Biochemist: The target is a head-tail adaptor protein from Hyphomicrobiales.

Target sequence: MSRTFDPGALNLRMQVLEPVASDDEIGGGTIAYTQRRSVWAAFEEDAPARQSADPVNDALATGTVRTRIALAPPVGWRLQWNALGGMRAVEVIAVQRGTSADPFDLCAVREVTS

Starting minibinder: SKTYILTDNKGERLRVETEKLSDTKFRVTFYRIDDNGNETFLFSETLTLSKSAVNSPDAKIEVEDPYGYLIRLELVNGDWKAASVIRL

The two are predicted to dock like this:
Amino acid sequence: MSRTFDPGALNLRMQVLEPVASDDEIGGGTIAYTQRRSVWAAFEEDAPARQSADPVNDALATGTVRTRIALAPPVGWRLQWNALGGMRAVEVIAVQRGTSADPFDLCAVREVTS
Amino acid sequence: SKTYILTDNKGERLRVETEKLSDTKFRVTFYRIDDNGNETFLFSETLTLSKSAVNSPDAKIEVEDPYGYLIRLELVNGDWKAASVIRL
Repeated sequence: MSRTFDPGALNLRMQVLEPVASDDEIGGGTIAYTQRRSVWAAFEEDAPARQSADPVNDALATGTVRTRIALAPPVGWRLQWNALGGMRAVEVIAVQRGTSADPFDLCAVREVTS
Repeated sequence: SKTYILTDNKGERLRVETEKLSDTKFRVTFYRIDDNGNETFLFSETLTLSKSAVNSPDAKIEVEDPYGYLIRLELVNGDWKAASVIRL
């Protein structure tokens, strides 16, 4: 029996971070991430390609974050949360907005460090 | 702490408390107010923001509770104000 997404699985508390250009007057162009929203979300890692023996494919490790409708951030923003093993963060690569029939936003994401 | 009574887009009333813990840290607490004035605790969260976030000219943050309320908070004269709420 296949299962559709269960809304009760929005069980992670994520902070939504906006990328803001640093006030670095040397022109170095660093990005600071600024908290704009605190939301409930779900995270599913894609089929885990623990493909550590193929480093080219590791560069695009992906997963999916779901939020309630209208709450997913734009591409380039980050989501972070405290997992059992420590802080985790992902960057949004693509967004599919929800509809009245499926009222969840869906983010394709890649995991980032720190 | 400071207290705000907000009415959402469906006519529901909430009481929101904000408590400044430091320049970069605050606690927000949500209560629902029923038609008889009785309050039910909904949610509480302590948020830690970066110094750049709190020093922004338009410092604000949105907080979603588990029941689908989204609260907008704005920094006004050094204190976080609960400015509005919607029911998603």

Structural biologist: Structures and outcomes alike are computer predictions, with nothing measured in a lab.

Biochemist: What do the binder substitutions L49F, I61V and E64V do?

Structural biologist: L49 rests against target Q35, and I61 against R36. E64 pairs backbones with target S38 and forms a salt bridge with R68. Predicted affinity is far lower, so the starting design remains the template. No reliable binding mode emerges. Losing the salt bridge may contribute, though the three effects can't be separated.

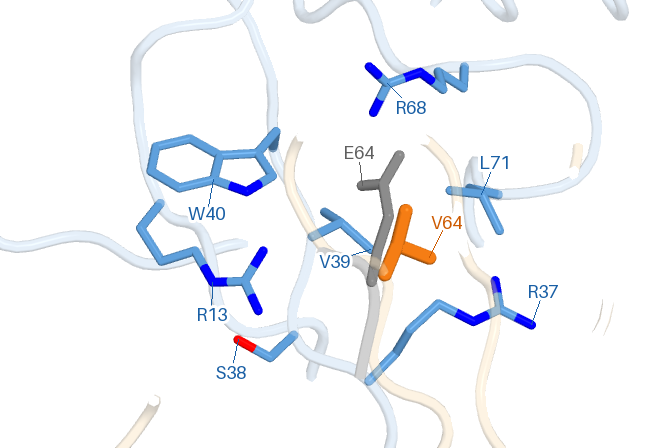
E64V overlaid on the template's pose near target S38 and R68, with the old side chain gray, the new orange and target residues blue. Only one of the repeated predictions is pictured each time, with dashes for its possible hydrogen bonds; the description keeps to bonds found in a majority of the models.

Biochemist: What about S50T, S52A and V54I?

Structural biologist: These lie in or beside the binder's helix, with no consistent target contact. The variant ranks better and becomes the template. Only A52 reaches the target, grazing T34, so the contacts don't really explain the gain.

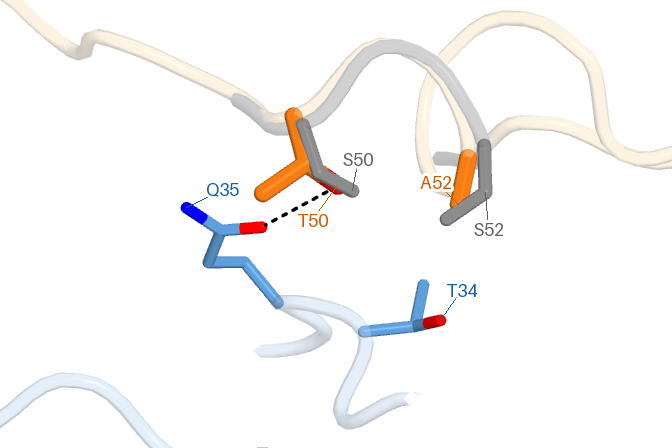
S50T and S52A near target T34 and Q35.

Biochemist: And L49I, I61L and L88F?

Structural biologist: L49 and I61 meet target Q35, I61 also meets R36, and the binder's terminal L88 lies against target R68 and L71. This step ranks far worse and is dropped, with no dependable placement. All three stay hydrophobic, so shape may matter.

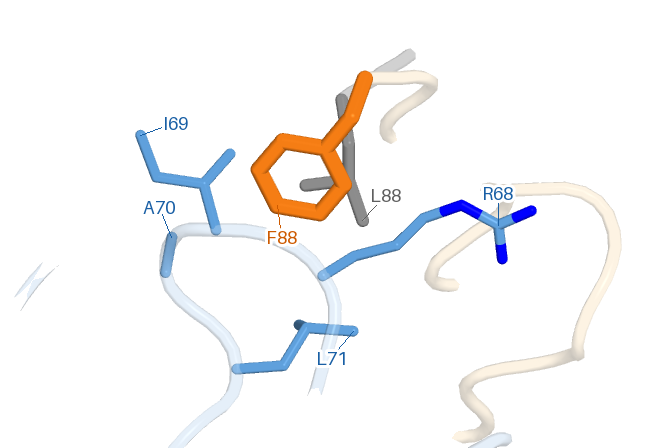
L88F overlaid near target R68 and L71.

Biochemist: How do E45R, L47M and Y67F fare?

Structural biologist: On binder strand 4, E45 forms a salt bridge with target R13 and a hydrogen bond with S38, while L47 brushes target Q15 and S38. Loop residue Y67 grazes target R68. Predicted affinity is much lower, and the template stands. The pose is uncertain; plausibly, the new arginine repels target R13.

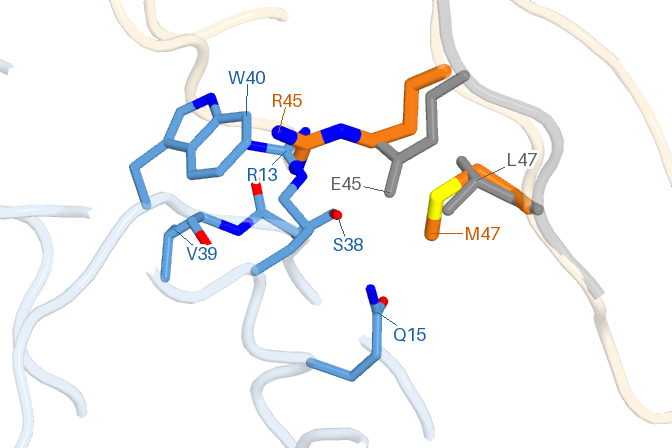
E45R and L47M overlaid near target R13, Q15 and S38.

Biochemist: What happens with A52T, E64S and Y67F?

Structural biologist: A52 and Y67 lightly touch target T34 and R68, respectively. E64, besides its salt bridge, lies against target V39, R68 and L71 and hydrogen-bonds to the W40 backbone. The design ranks far worse and is set aside, lacking a clear pose. Serine, short and neutral, probably can't replace glutamate here.

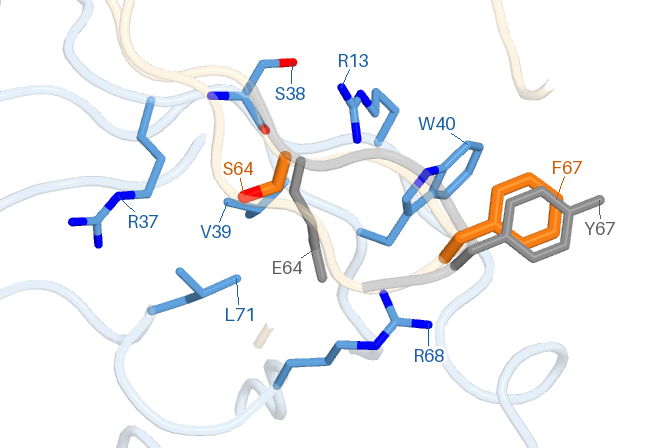
E64S and Y67F overlaid near target V39, W40 and R68.

Biochemist: And F30L with I61V?

Structural biologist: F30, on strand 3, makes no lasting target contact; I61, on strand 5, sits against target Q35 and R36. Predicted affinity is lower, so neither is kept. V61 only skims those residues, and binder F43 loses its packing against target W40. Valine may be too short, though F30L could also shift the binder's fold.

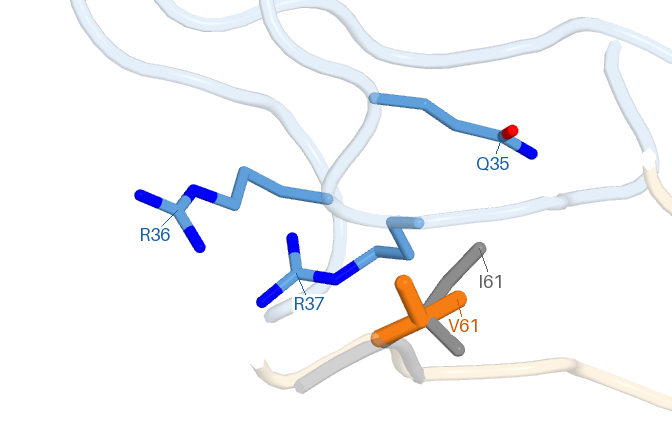
I61V beside target Q35, R36 and R37.

Biochemist: What comes of F43Q and L49N?

Structural biologist: F43, on strand 4, lies against target R13 and W40, and loop residue L49 against target Q35. The pair ranks far worse and is discarded. The binder can't be placed reliably, perhaps because polar amides replace useful hydrophobic packing.

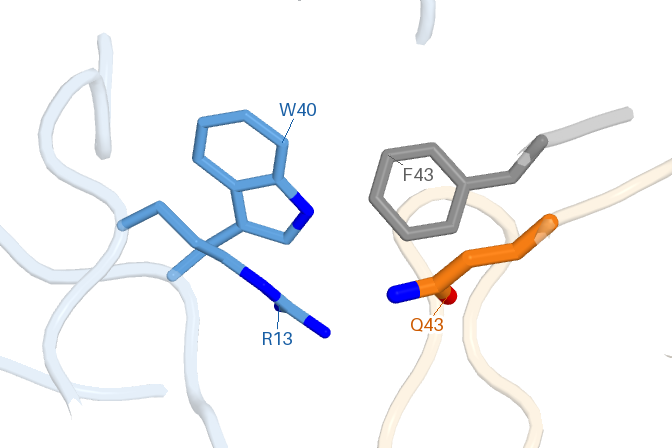
F43Q beside target R13 and W40.

Biochemist: How about E45A and Y67Q?

Structural biologist: E45 engages target R13 and S38, while Y67 just reaches target R68. Predicted affinity is far lower, leaving the template unchanged. No clear pose forms. Alanine can make neither of glutamate's interactions, so simply removing the acid may be costly, although Y67Q could contribute.

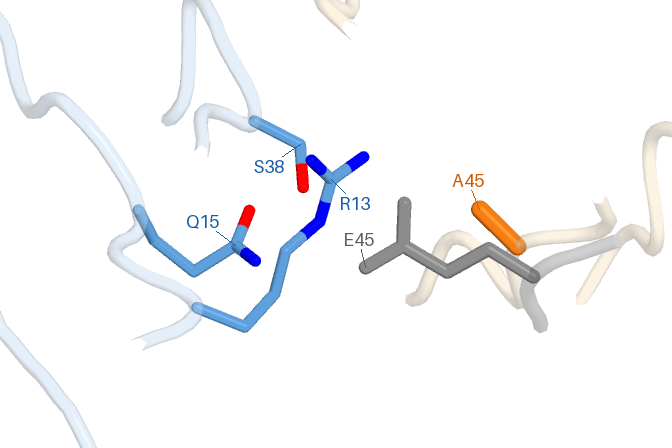
E45A overlaid near target R13 and S38.

Biochemist: And D58Y with L70A?

Structural biologist: Loop residue D58 brushes target R36, and L70, on strand 6, rests on target L71. This ranks much worse and isn't kept. With the pose unresolved, I can only suspect the loss of leucine packing or of an acid near arginine.

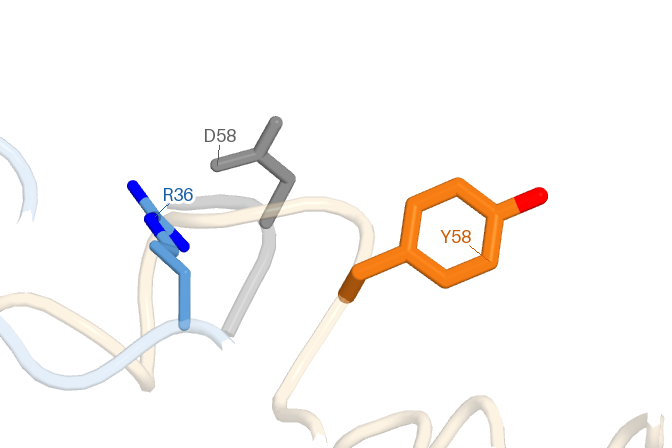
D58Y overlaid near target R36.

Biochemist: What do R32F and K60R do?

Structural biologist: R32, on strand 3, has no regular target partner; K60, on strand 5, grazes target Q35 and R36. Predicted affinity is higher, and both join the template. F32 also lacks a partner, but R60 settles against target R36 despite their like charges. Flat guanidinium groups can stack, which may help, though an indirect effect of R32F is possible.

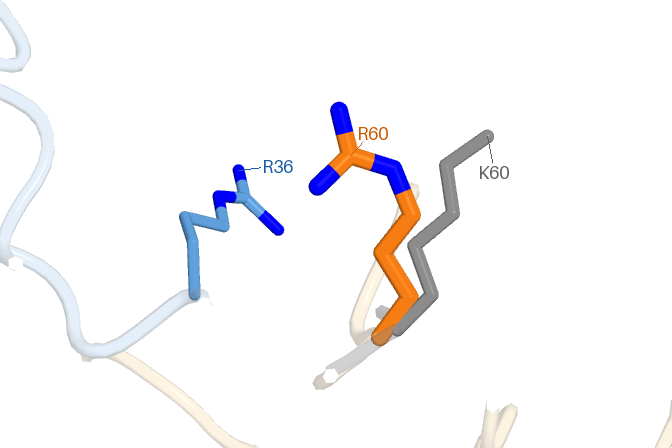
K60R beside target R36.

Biochemist: What about L47S, E62D and P66S?

Structural biologist: L47 skims target Q15 and S38. E62 pairs backbones with target R36 and S38 and forms a salt bridge with R37. Loop residue P66 leans on target W40. The variant ranks far worse and is dropped. Its placement is unclear; aspartate's shorter reach or the missing proline ring could be responsible.

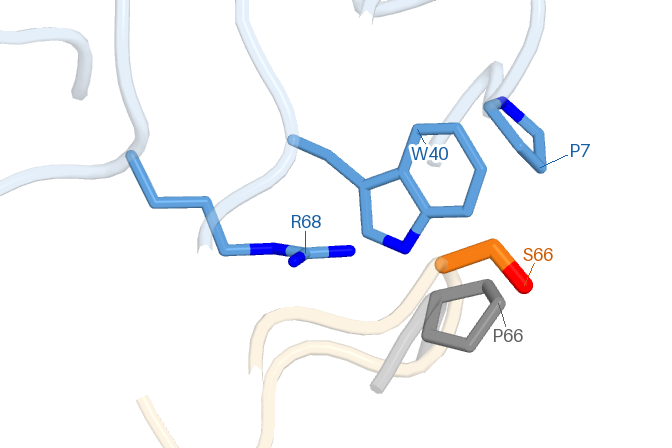
P66S overlaid near target P7, W40 and R68.

Biochemist: And L49W with E62K?

Structural biologist: L49 contacts target Q35, and E62 complements the charge of target R37. Predicted affinity comes out far lower, so the template holds. There is no trustworthy pose. Lysine probably repels target R37, and tryptophan may be too bulky.

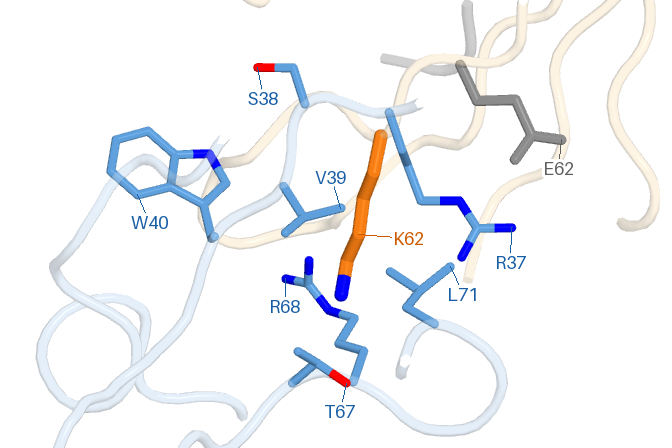
E62K overlaid near target R37 and S38.

Biochemist: How do E45P, L70P and L88I fare?

Structural biologist: E45 pairs with target R13, and both leucines meet target L71. The step ranks far worse and is abandoned, without a settled pose. Beyond removing contacts, the prolines likely disrupt their strands, since proline has no backbone amide hydrogen to donate.

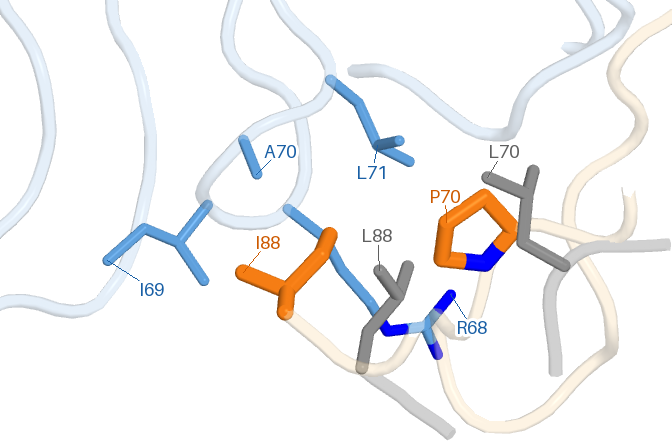
L88I and L70P overlaid near target R68 and L71.

Biochemist: What happens with L47H, A53E and L88M?

Structural biologist: L47 brushes target Q15 and S38, helix residue A53 grazes target T34 and Q35, and L88 lies against target R68 and L71. Predicted affinity is much lower, and none is retained. The pose is too uncertain to show why.

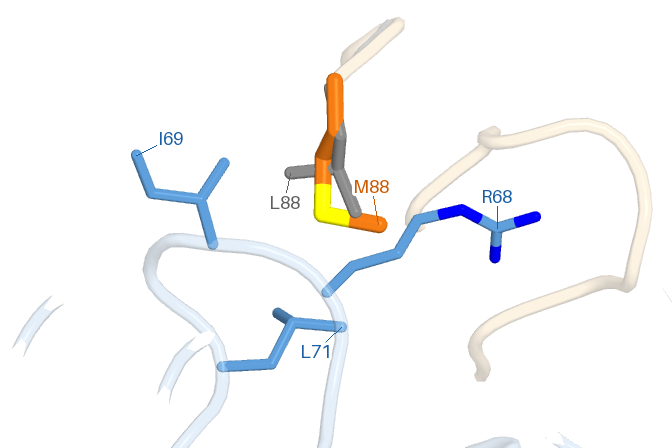
L88M overlaid near target R68, I69 and L71.

Biochemist: And E45R, E62Q and E64R?

Structural biologist: These glutamates form salt bridges with target R13, R37 and R68, respectively. The design ranks far worse and is discarded. No convincing complex appears, probably because all three bridges go and two positive charges would face arginines.

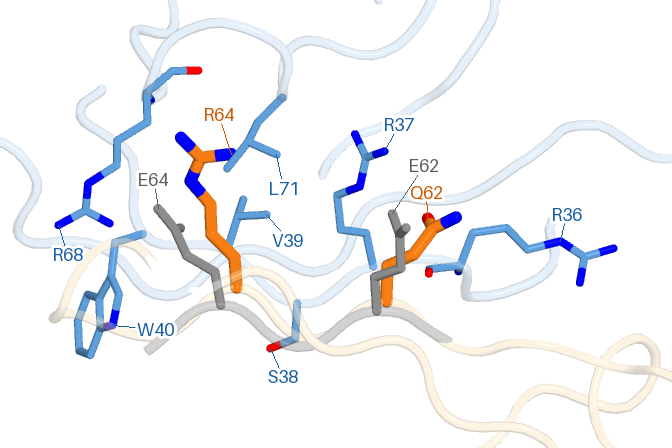
E64R and E62Q overlaid near target R37 and R68.

Biochemist: What comes of E62W and Y67V?

Structural biologist: E62 lies along target R37, pairing with its charge, and Y67 skims target R68. Predicted affinity is far lower, so the template stays. The binding mode is unresolved. Every replacement of E62 accompanies a large drop, suggesting that both length and charge matter, though none comes alone.

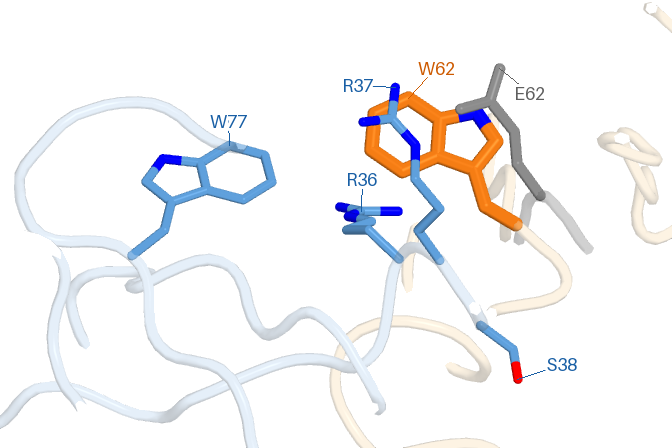
E62W overlaid near target R36, R37 and S38.

Biochemist: How about L47V, I61V and D65Q?

Structural biologist: L47 lightly touches target Q15 and S38, I61 now rests on target R36 and R37, and D65 hydrogen-bonds through its backbone to target R68. This ranks far worse and isn't kept. No pose is dependable. I61V again accompanies a loss, hinting that isoleucine's extra carbon helps, but it is never isolated.

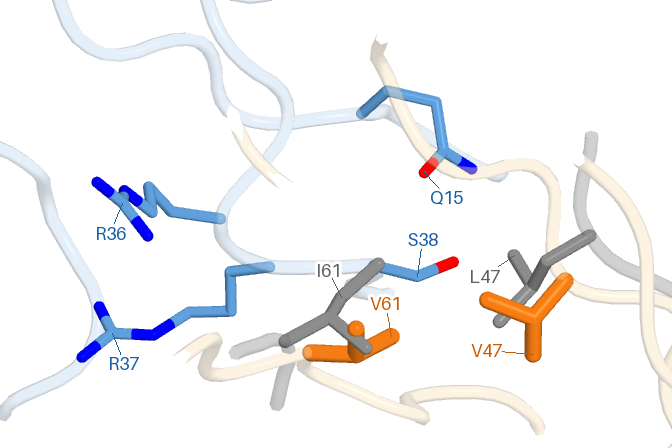
I61V and L47V overlaid near target Q15, R36 and R37.

Biochemist: Which design is best overall?

Structural biologist: The template carrying R32F, S50T, S52A, V54I and K60R. It ranks far better than the start, and its interface is predicted with confidence.

Final sequence: SKTYILTDNKGERLRVETEKLSDTKFRVTFYFIDDNGNETFLFSETLTLTKAAINSPDARIEVEDPYGYLIRLELVNGDWKAASVIRL

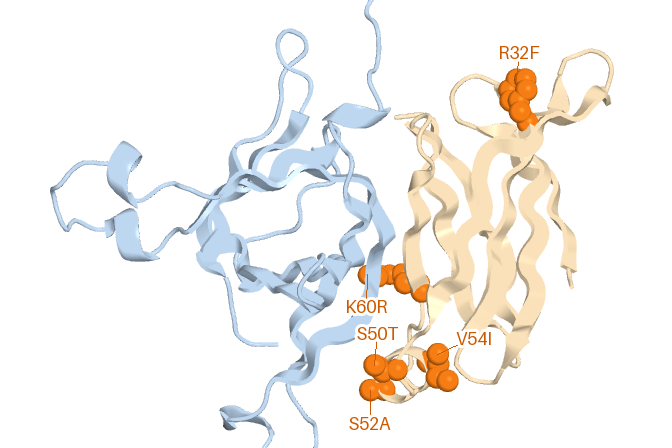
The final complex, target pale blue and binder pale orange, with side chains that differ from the start as orange spheres.

Biochemist: So what does this target want from a binder?

Structural biologist: The predictions favor a binder strand that pairs backbones with target R36 and S38, and glutamates at binder positions 45, 62 and 64 to meet target R13, R37 and R68. Around these they favor hydrophobic packing: F43 and P66 on target W40, L49 on target Q35, I61 on target R36 and R37, and L70 and L88 on target L71. Arginine at binder position 60 appears to suit target R36.

The gains come from the interface's edge or beyond, leaving the central residues intact. Because substitutions come in groups, each position's preference is an inference. Still, the predictions argue against removing or reversing those negative charges, putting proline in strands, and shrinking, reshaping or adding polarity to the packing residues.